# Substitutions in a minibinder against a HigB family toxin

The target, a type II toxin-antitoxin system HigB family toxin: MRVIAKRTLVRFWEVPGCEDAKAPLESWHDLVLKADWRSPQDVKAQIGNASICANNRVVFNIGGNKYRLVVEMQYRAGIAWVKFVGTHKRYDEIDVETINEY

The starting design, a 75-residue minibinder: QSLLEQFQRALGDVRAAKQVAFELLERVAEADDAGKELSDEAYRNARKLLRFAETEKRMSPEIPRAFENLARALQ

Co-folded model of the target and the binder:
Amino acid sequence: MRVIAKRTLVRFWEVPGCEDAKAPLESWHDLVLKADWRSPQDVKAQIGNASICANNRVVFNIGGNKYRLVVEMQYRAGIAWVKFVGTHKRYDEIDVETINEY
Amino acid sequence: QSLLEQFQRALGDVRAAKQVAFELLERVAEADDAGKELSDEAYRNARKLLRFAETEKRMSPEIPRAFENLARALQ
Repeated sequence: MRVIAKRTLVRFWEVPGCEDAKAPLESWHDLVLKADWRSPQDVKAQIGNASICANNRVVFNIGGNKYRLVVEMQYRAGIAWVKFVGTHKRYDEIDVETINEY
Repeated sequence: QSLLEQFQRALGDVRAAKQVAFELLERVAEADDAGKELSDEAYRNARKLLRFAETEKRMSPEIPRAFENLARALQ
């Protein structure tokens, strides 16, 4: 699948205090580029701790429990659109189904 | 036939226009992954096209401009 946008992930881990997100986000990005997910079931089968949400949203745990990544999946287009990346604290303050920071 | 030409031919057919918009969005993702420097305007136009292709029943007047500007940014 394609990711929009890798630079969103880069800008996040370049924030002071978020540098330890780099390795797990790079691993996530590489995994998605090689994946051919055609449904939420394919995502869950490969990443068992992913949360399948309404509105084609999937939430990934990054760096254990420290960070959350919200992605809108466009399965027909083969696009994973990053809608939010942030700390667990910031994640608790958003609406996963409607967040659209990117 | 370029994606811009395909989109222009699809202006009377929202379903076809959405399909061409998804193809352009795939090109954006490929360019981003290859490290191409795209402007913030390019990503804003990509978001407009994604919303159009996903949810909108009609093509608003801003969509053809967004498509053209994004397609040119990828050249």

The site on the target includes strand residues R2, V3, I4, E72, Q74, I79, W81 and K83, helix residues K6, R7, R11, H29, L33 and A77, and loop residues A5, N100 and Y102. Every structure and outcome here is computed, not measured. Each trial is compared with the parent, the best design so far.

1. What does E30→W, in the binder's second helix, do? Predicted affinity stays about the same. The binder cannot be placed reliably on the target with either glutamate or tryptophan here, so there are no contacts to compare. The starting design remains the parent.

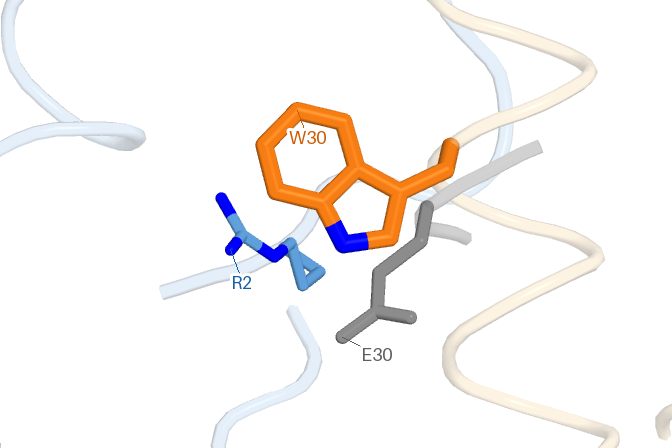
E30→W near target R2, with the old side chain in gray, the new one in orange and the target in blue. Throughout, dashed lines are the polar contacts of just the one model drawn; the discussion ignores those that don't recur across predictions.

2. How does E30→D/Y43→D, spanning the second and third helices, fare? It is predicted to bind worse. One acid is shortened and an aromatic ring gives way to another acid, but neither change is tested alone here, and there is no dependable model of either complex to explain the loss.

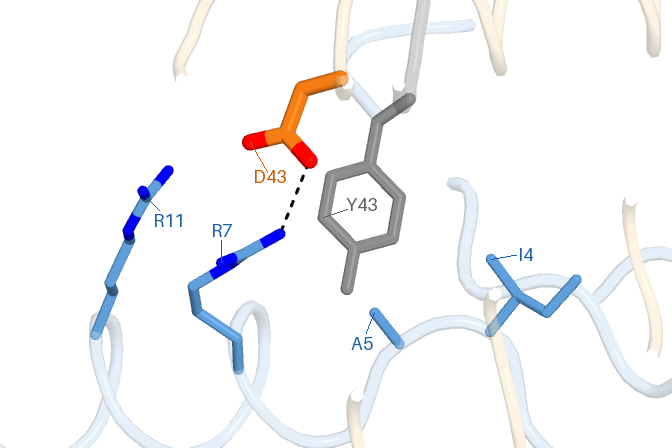
Y43→D with target I4, A5, R7 and R11.

3. What if A29→E puts an acid in the second helix? The substitution is expected to hurt. Glutamate adds both bulk and charge, and with the binding mode uncertain before and after, it is unclear which matters.

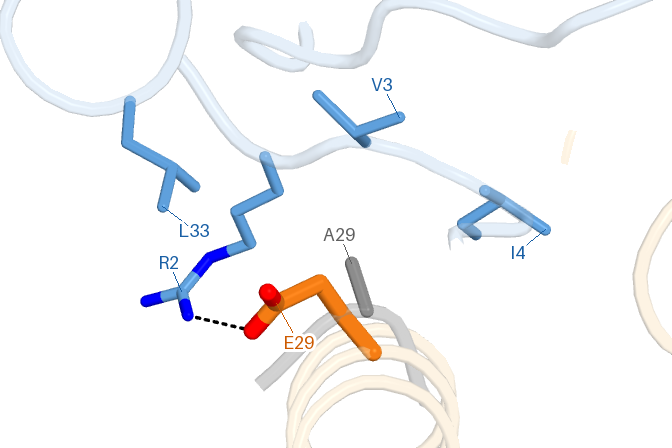
A29→E with target R2, V3, I4 and L33.

4. What about the opposite charge, A29→K? Predicted affinity decreases, again without a reliable placement. Since an acid and a base both lose to alanine, this position may prefer a small, nonpolar side chain.

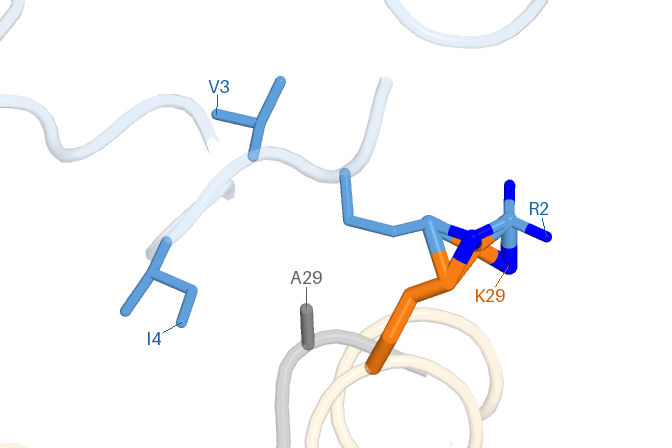
A29→K with target R2, V3 and I4.

5. How does Y43→R, in the third helix, compare with the parent? It is inferior by the score, and tyrosine stays. A flexible cation replaces a flat ring, but both modelled complexes are too uncertain to show why that matters.

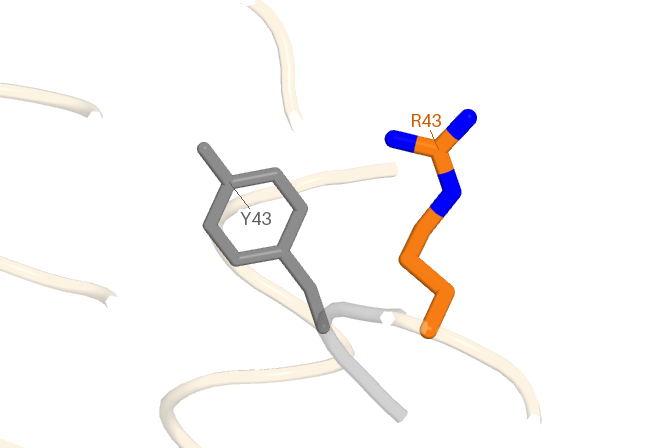
Y43→R, with the old binder laid onto the new pose and no target residue near enough to draw.

6. What comes of E26→W, in the second helix? Predicted affinity increases greatly, and this design becomes the parent. Where the glutamate version had no settled position, the binder now docks in a defined way. Its W26 lies against target R2 and donates a hydrogen bond to the backbone of target A77. An indole offers both a broad face for an arginine to rest on and an NH for a carbonyl, a combination that probably anchors the helix.

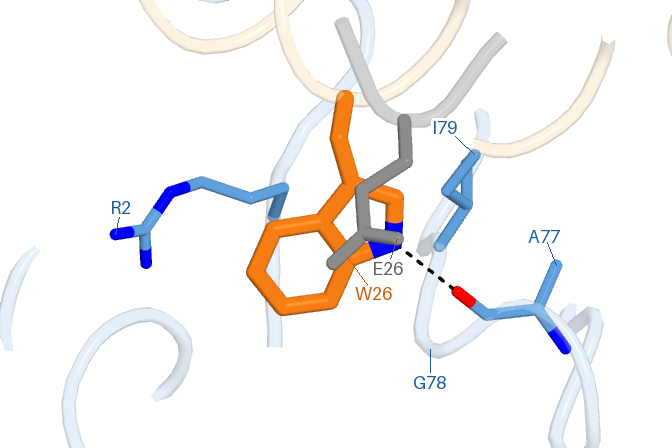
E26→W with target R2, A77, G78 and I79.

7. What happens when F22→L/Y43→A replaces a ring in each of those two helices? The design is predicted to bind far worse. In the parent, binder F22 rests on target A77, and binder Y43 covers target I4, A5 and R7. With the smaller side chains, the docking becomes uncertain again. Lost packing is the likely cause, though the share of each substitution is unknown.

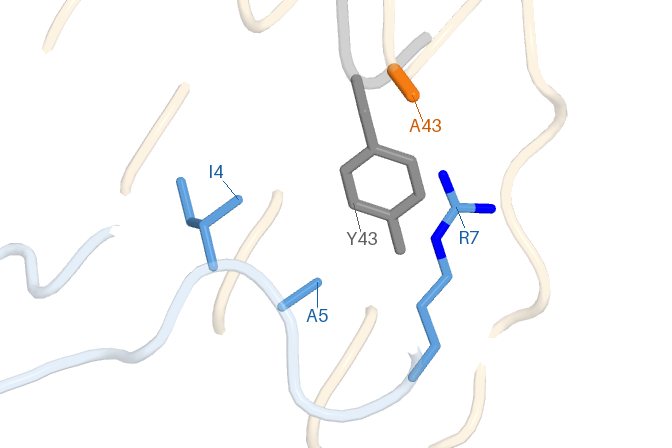
Y43→A with target I4, A5 and R7.

8. What is the effect of E54→T, in the third helix? It is expected to enhance affinity greatly, and T54 joins W26 in the parent. Both glutamate and threonine lie against target Q74, so the contacts alone do not explain the gain. A short, neutral side chain may fit there more easily and give up less freedom of motion on binding.

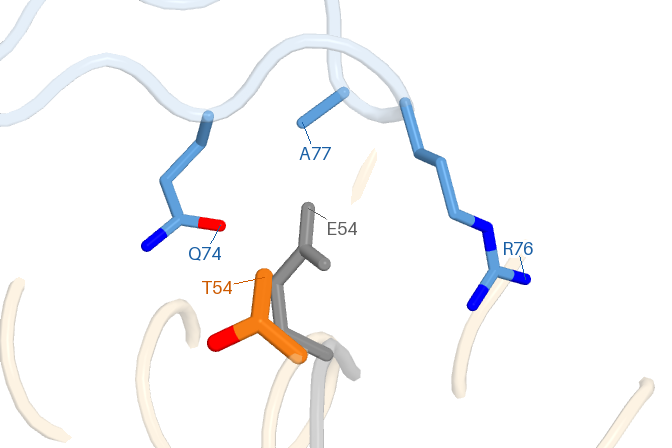
E54→T with target Q74, R76 and A77.

9. How does the third helix take A46→F? Predicted affinity decreases sharply. Alanine sits against target W81, whereas phenylalanine meets target I4 and I79 instead. Binder L25 and W26 both lose target I79, and W26 loses its hydrogen bond to target A77. New contacts from binder E30 to target R2 and from binder D33 to target H29 do not compensate. The ring seems to act as a wedge that displaces the second helix.

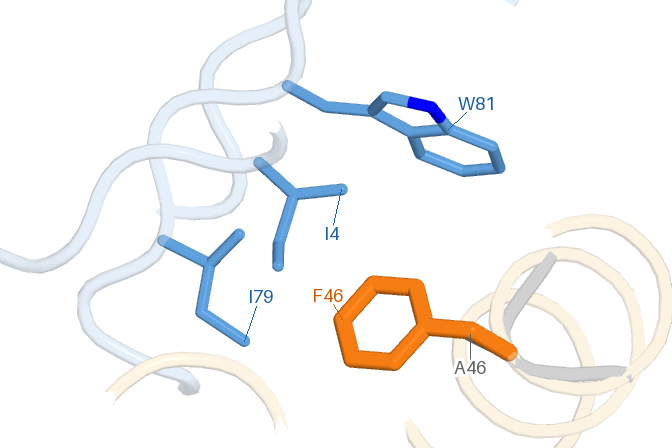
A46→F with target I4, I79 and W81.

10. What follows from Y43→A/R47→S, a turn apart in the third helix? The pair is expected to hurt badly. Binder Y43 covered target I4, A5 and R7, while alanine only grazes R7. Binder R47 lay on target W81 and hydrogen-bonded to the backbone of target Y102, and serine keeps neither interaction. Salt bridges from binder D33 and D40 to target K6 and R7, respectively, also disappear. Together the short side chains probably leave too much of the site uncovered.

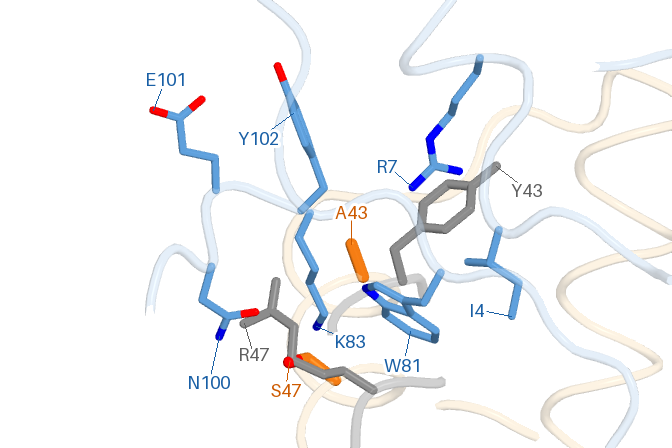
Y43→A/R47→S with target I4, R7, W81, K83, N100, E101 and Y102.

11. Where does D33→E/L38→F, in the second helix and the following loop, rank? It is far inferior by the score. The longer acid trades a salt bridge with target K6 for one with target R2 and touches target L33. Binder residue 38 keeps its hydrogen bond to target R7, which it makes through its backbone. The change of partners may be costly, but the contacts do not clearly account for so large a drop, and either substitution could be responsible.

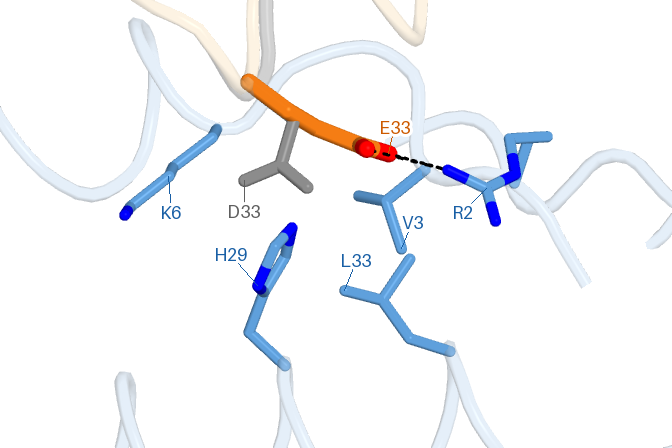
D33→E with target R2, V3, K6, H29 and L33.

12. What does Y43→R do now that the parent carries W26 and T54? It is expected to reduce affinity greatly. Tyrosine's packing against target I4, A5 and R7 is replaced by a positive charge close to target R7 and R11. Binder L38 and D40 lose their links to target R7, and binder D33 loses target K6. Repulsion plausibly compounds the loss of the ring and unsettles the polar contacts around it.

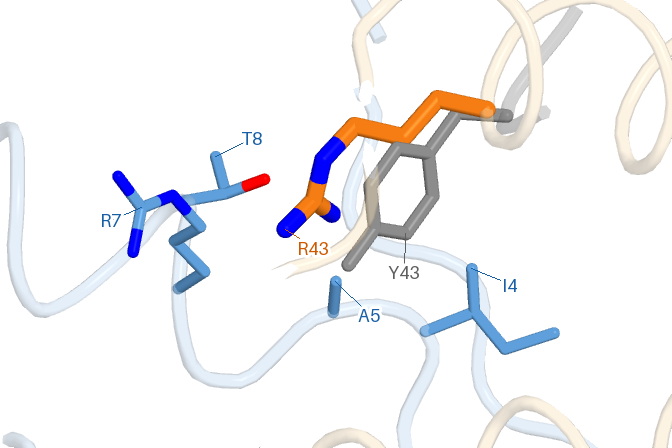
Y43→R with target I4, A5, R7 and T8.

13. How does S39→D/R47→Y, in the loop and third helix, turn out? Predicted affinity is essentially unchanged, and the parent is kept. Binder residue 39 only brushes target R7 in either form. Tyrosine at 47 preserves the packing on target W81 and gives up the hydrogen bond to the backbone of target Y102. In return, it hydrogen-bonds to target E72 and K83 and removes a positive charge from beside that lysine. These gains and losses may roughly cancel.

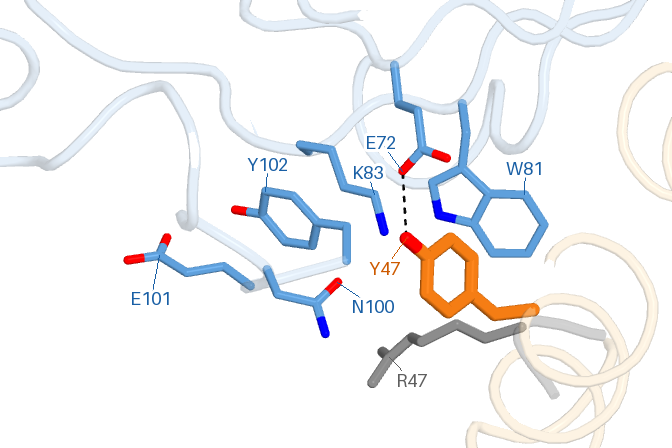
R47→Y with target E72, W81, K83, N100, E101 and Y102.

14. What results from L38→Q/L50→R, also in the loop and third helix? The design is predicted to bind much worse and no longer docks convincingly. In the parent, the backbone of binder L38 bonds to target R7, and binder L50 lies across target Q74 and W81. Glutamine could in principle keep a backbone bond, so a charge in place of the nonpolar L50 is the likelier problem, although the trial does not isolate it.

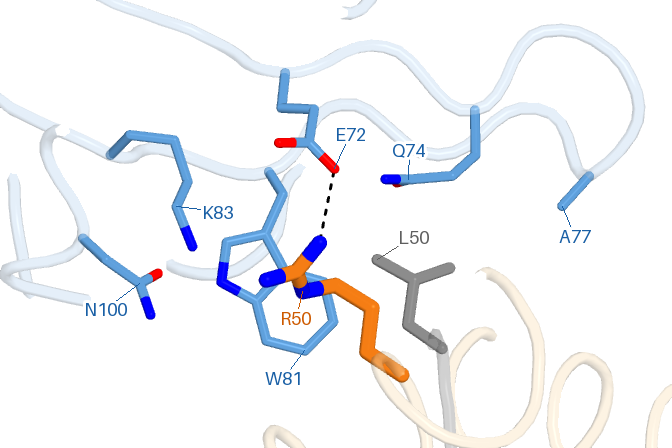
L50→R with target E72, Q74, A77, W81, K83 and N100.

15. What if T54→Q lengthens that third-helix side chain without adding charge? Predicted affinity decreases. Glutamine reaches target E72 for a hydrogen bond but abandons threonine's contact with target Q74. With glutamate and glutamine both behind threonine, compact shape appears to matter here, and an extra hydrogen bond need not pay when water can make it too.

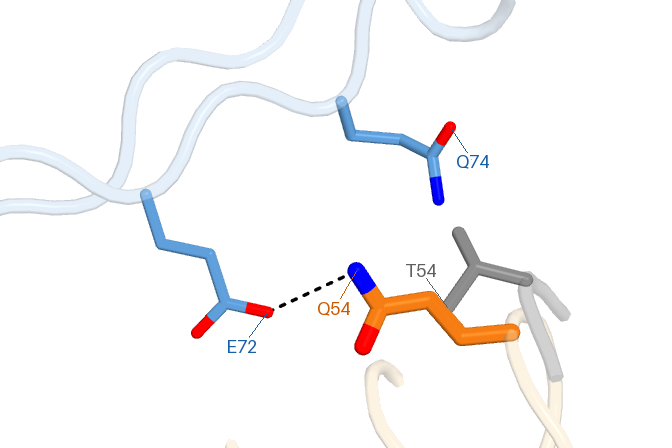
T54→Q with target E72 and Q74.

16. How does W26→Y/L50→T, in the second and third helices, perform? It is expected to hurt greatly. Tyrosine still meets target R2 and I79 but lacks tryptophan's hydrogen bond to the backbone of target A77. Threonine keeps target W81 but not Q74. Binder L25 also loses target I79, and binder Y43 loses target I4, while a few contacts form elsewhere. Both smaller residues do only part of their predecessors' work, so both may contribute.

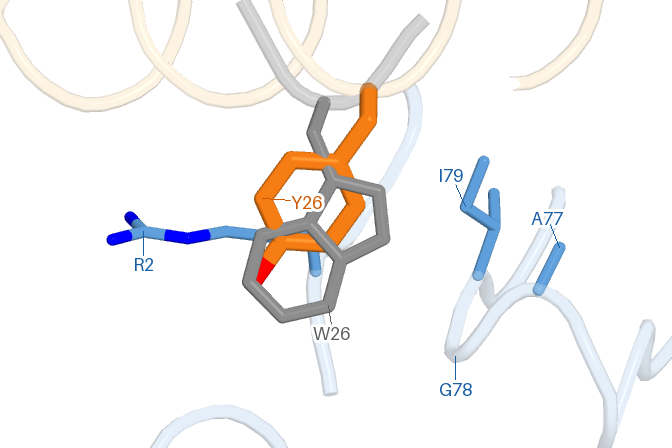
W26→Y with target R2, A77, G78 and I79.

17. What does A46→R bring to the third helix? Predicted affinity decreases steeply. Arginine leans on target I4 in place of alanine's contact with target W81. Binder L25, A29 and D32 lose their packing on target I79, I4 and A5, respectively, while binder F22 picks up I79 and binder E30 and D33 engage target R2. As phenylalanine also disturbs the second helix from here, lack of room is the simplest inference.

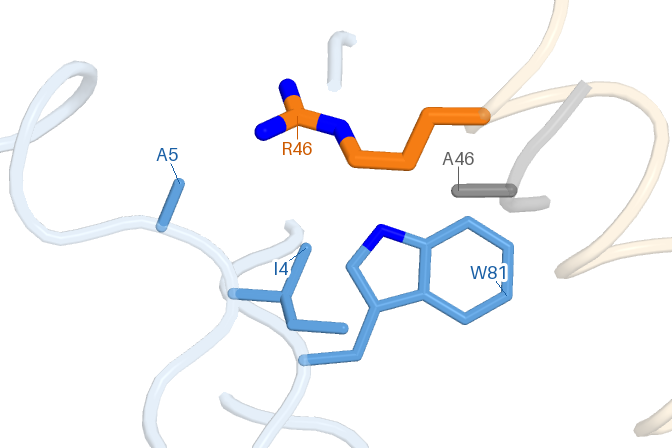
A46→R with target I4, A5 and W81.

18. How does an acid in the third helix, Y43→E, compare? It is far inferior by the score. Glutamate forms a salt bridge with target R11 but gives up the packing on target I4, A5 and R7. Binder W26 loses its bond to target A77, and binder D33 moves from target K6 to R2 and H29. Since either charge is costly at 43, the ring's coverage seems to count for more than complementing the nearby arginines.

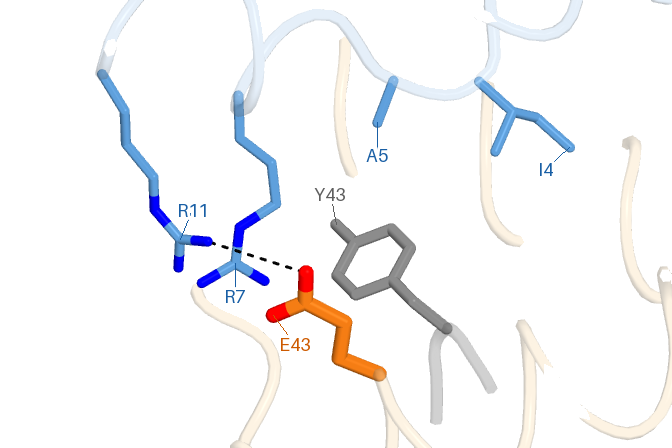
Y43→E with target I4, A5, R7 and R11.

19. What is the outcome of E30→D/D33→T, both in the second helix? The design is predicted to bind better and becomes the parent. Aspartate at 30 retains the salt bridge to target R2 and now nestles against that residue as well. Threonine at 33 gives up the bridge to target K6 and only skims the surface. The positive charge near target K83 now comes from binder R51 instead of R47. A closer fit around target R2 may explain the gain, but neither substitution can be credited alone.

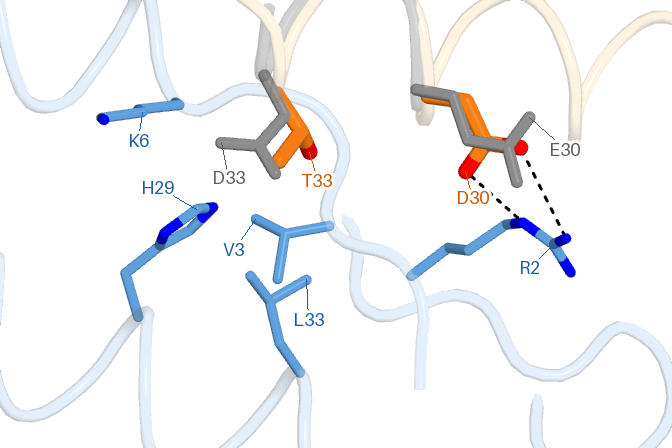
E30→D/D33→T with target R2, V3, K6, H29 and L33.

The best design overall carries E26→W/E30→D/D33→T/E54→T. It has a confidently modelled interface and is predicted to bind far better than the start.

Its sequence: QSLLEQFQRALGDVRAAKQVAFELLWRVADADTAGKELSDEAYRNARKLLRFATTEKRMSPEIPRAFENLARALQ

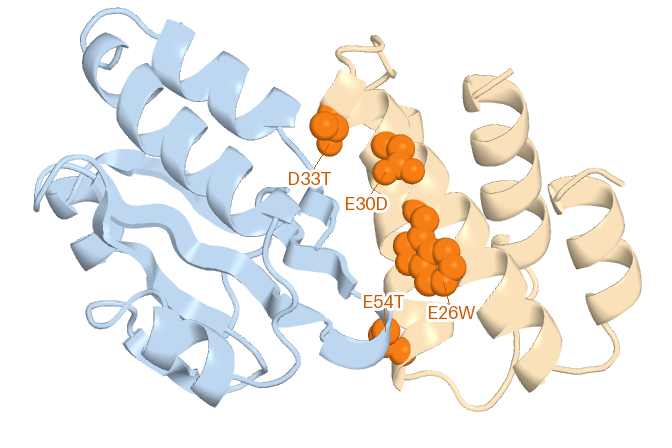
The final complex, with the target in pale blue, the binder in pale orange and the side chains that differ from the start as orange spheres.

What, then, does this target want from a binder? The predictions favor two helices covering target I4, A77, I79 and W81. On the binder's second helix, they favor tryptophan at 26, which lies on target R2 and I79 and bonds to the backbone of target A77, with nonpolar F22 and L25 alongside. On the third, they favor tyrosine at 43 over target I4, A5 and R7, and a compact threonine at 54 beside target Q74. Paired substitutions suggest, less firmly, keeping leucine at 50 and a large side chain, arginine or tyrosine, at 47 against target W81.

Around this core, the best model pairs binder D30 with target R2 and binder D40 with target R7 and R11. Binder D32 bonds to the backbone of target K6 and R7, and the backbone of binder L38 also holds R7. An acid at binder position 33 appears dispensable.

The predictions disfavor replacing the binder's small alanines at 29 and 46 with larger or charged residues, putting either charge at 43, and placing a long polar side chain at 54. In these models, a new salt bridge or hydrogen bond seldom repays the loss of well-fitted packing.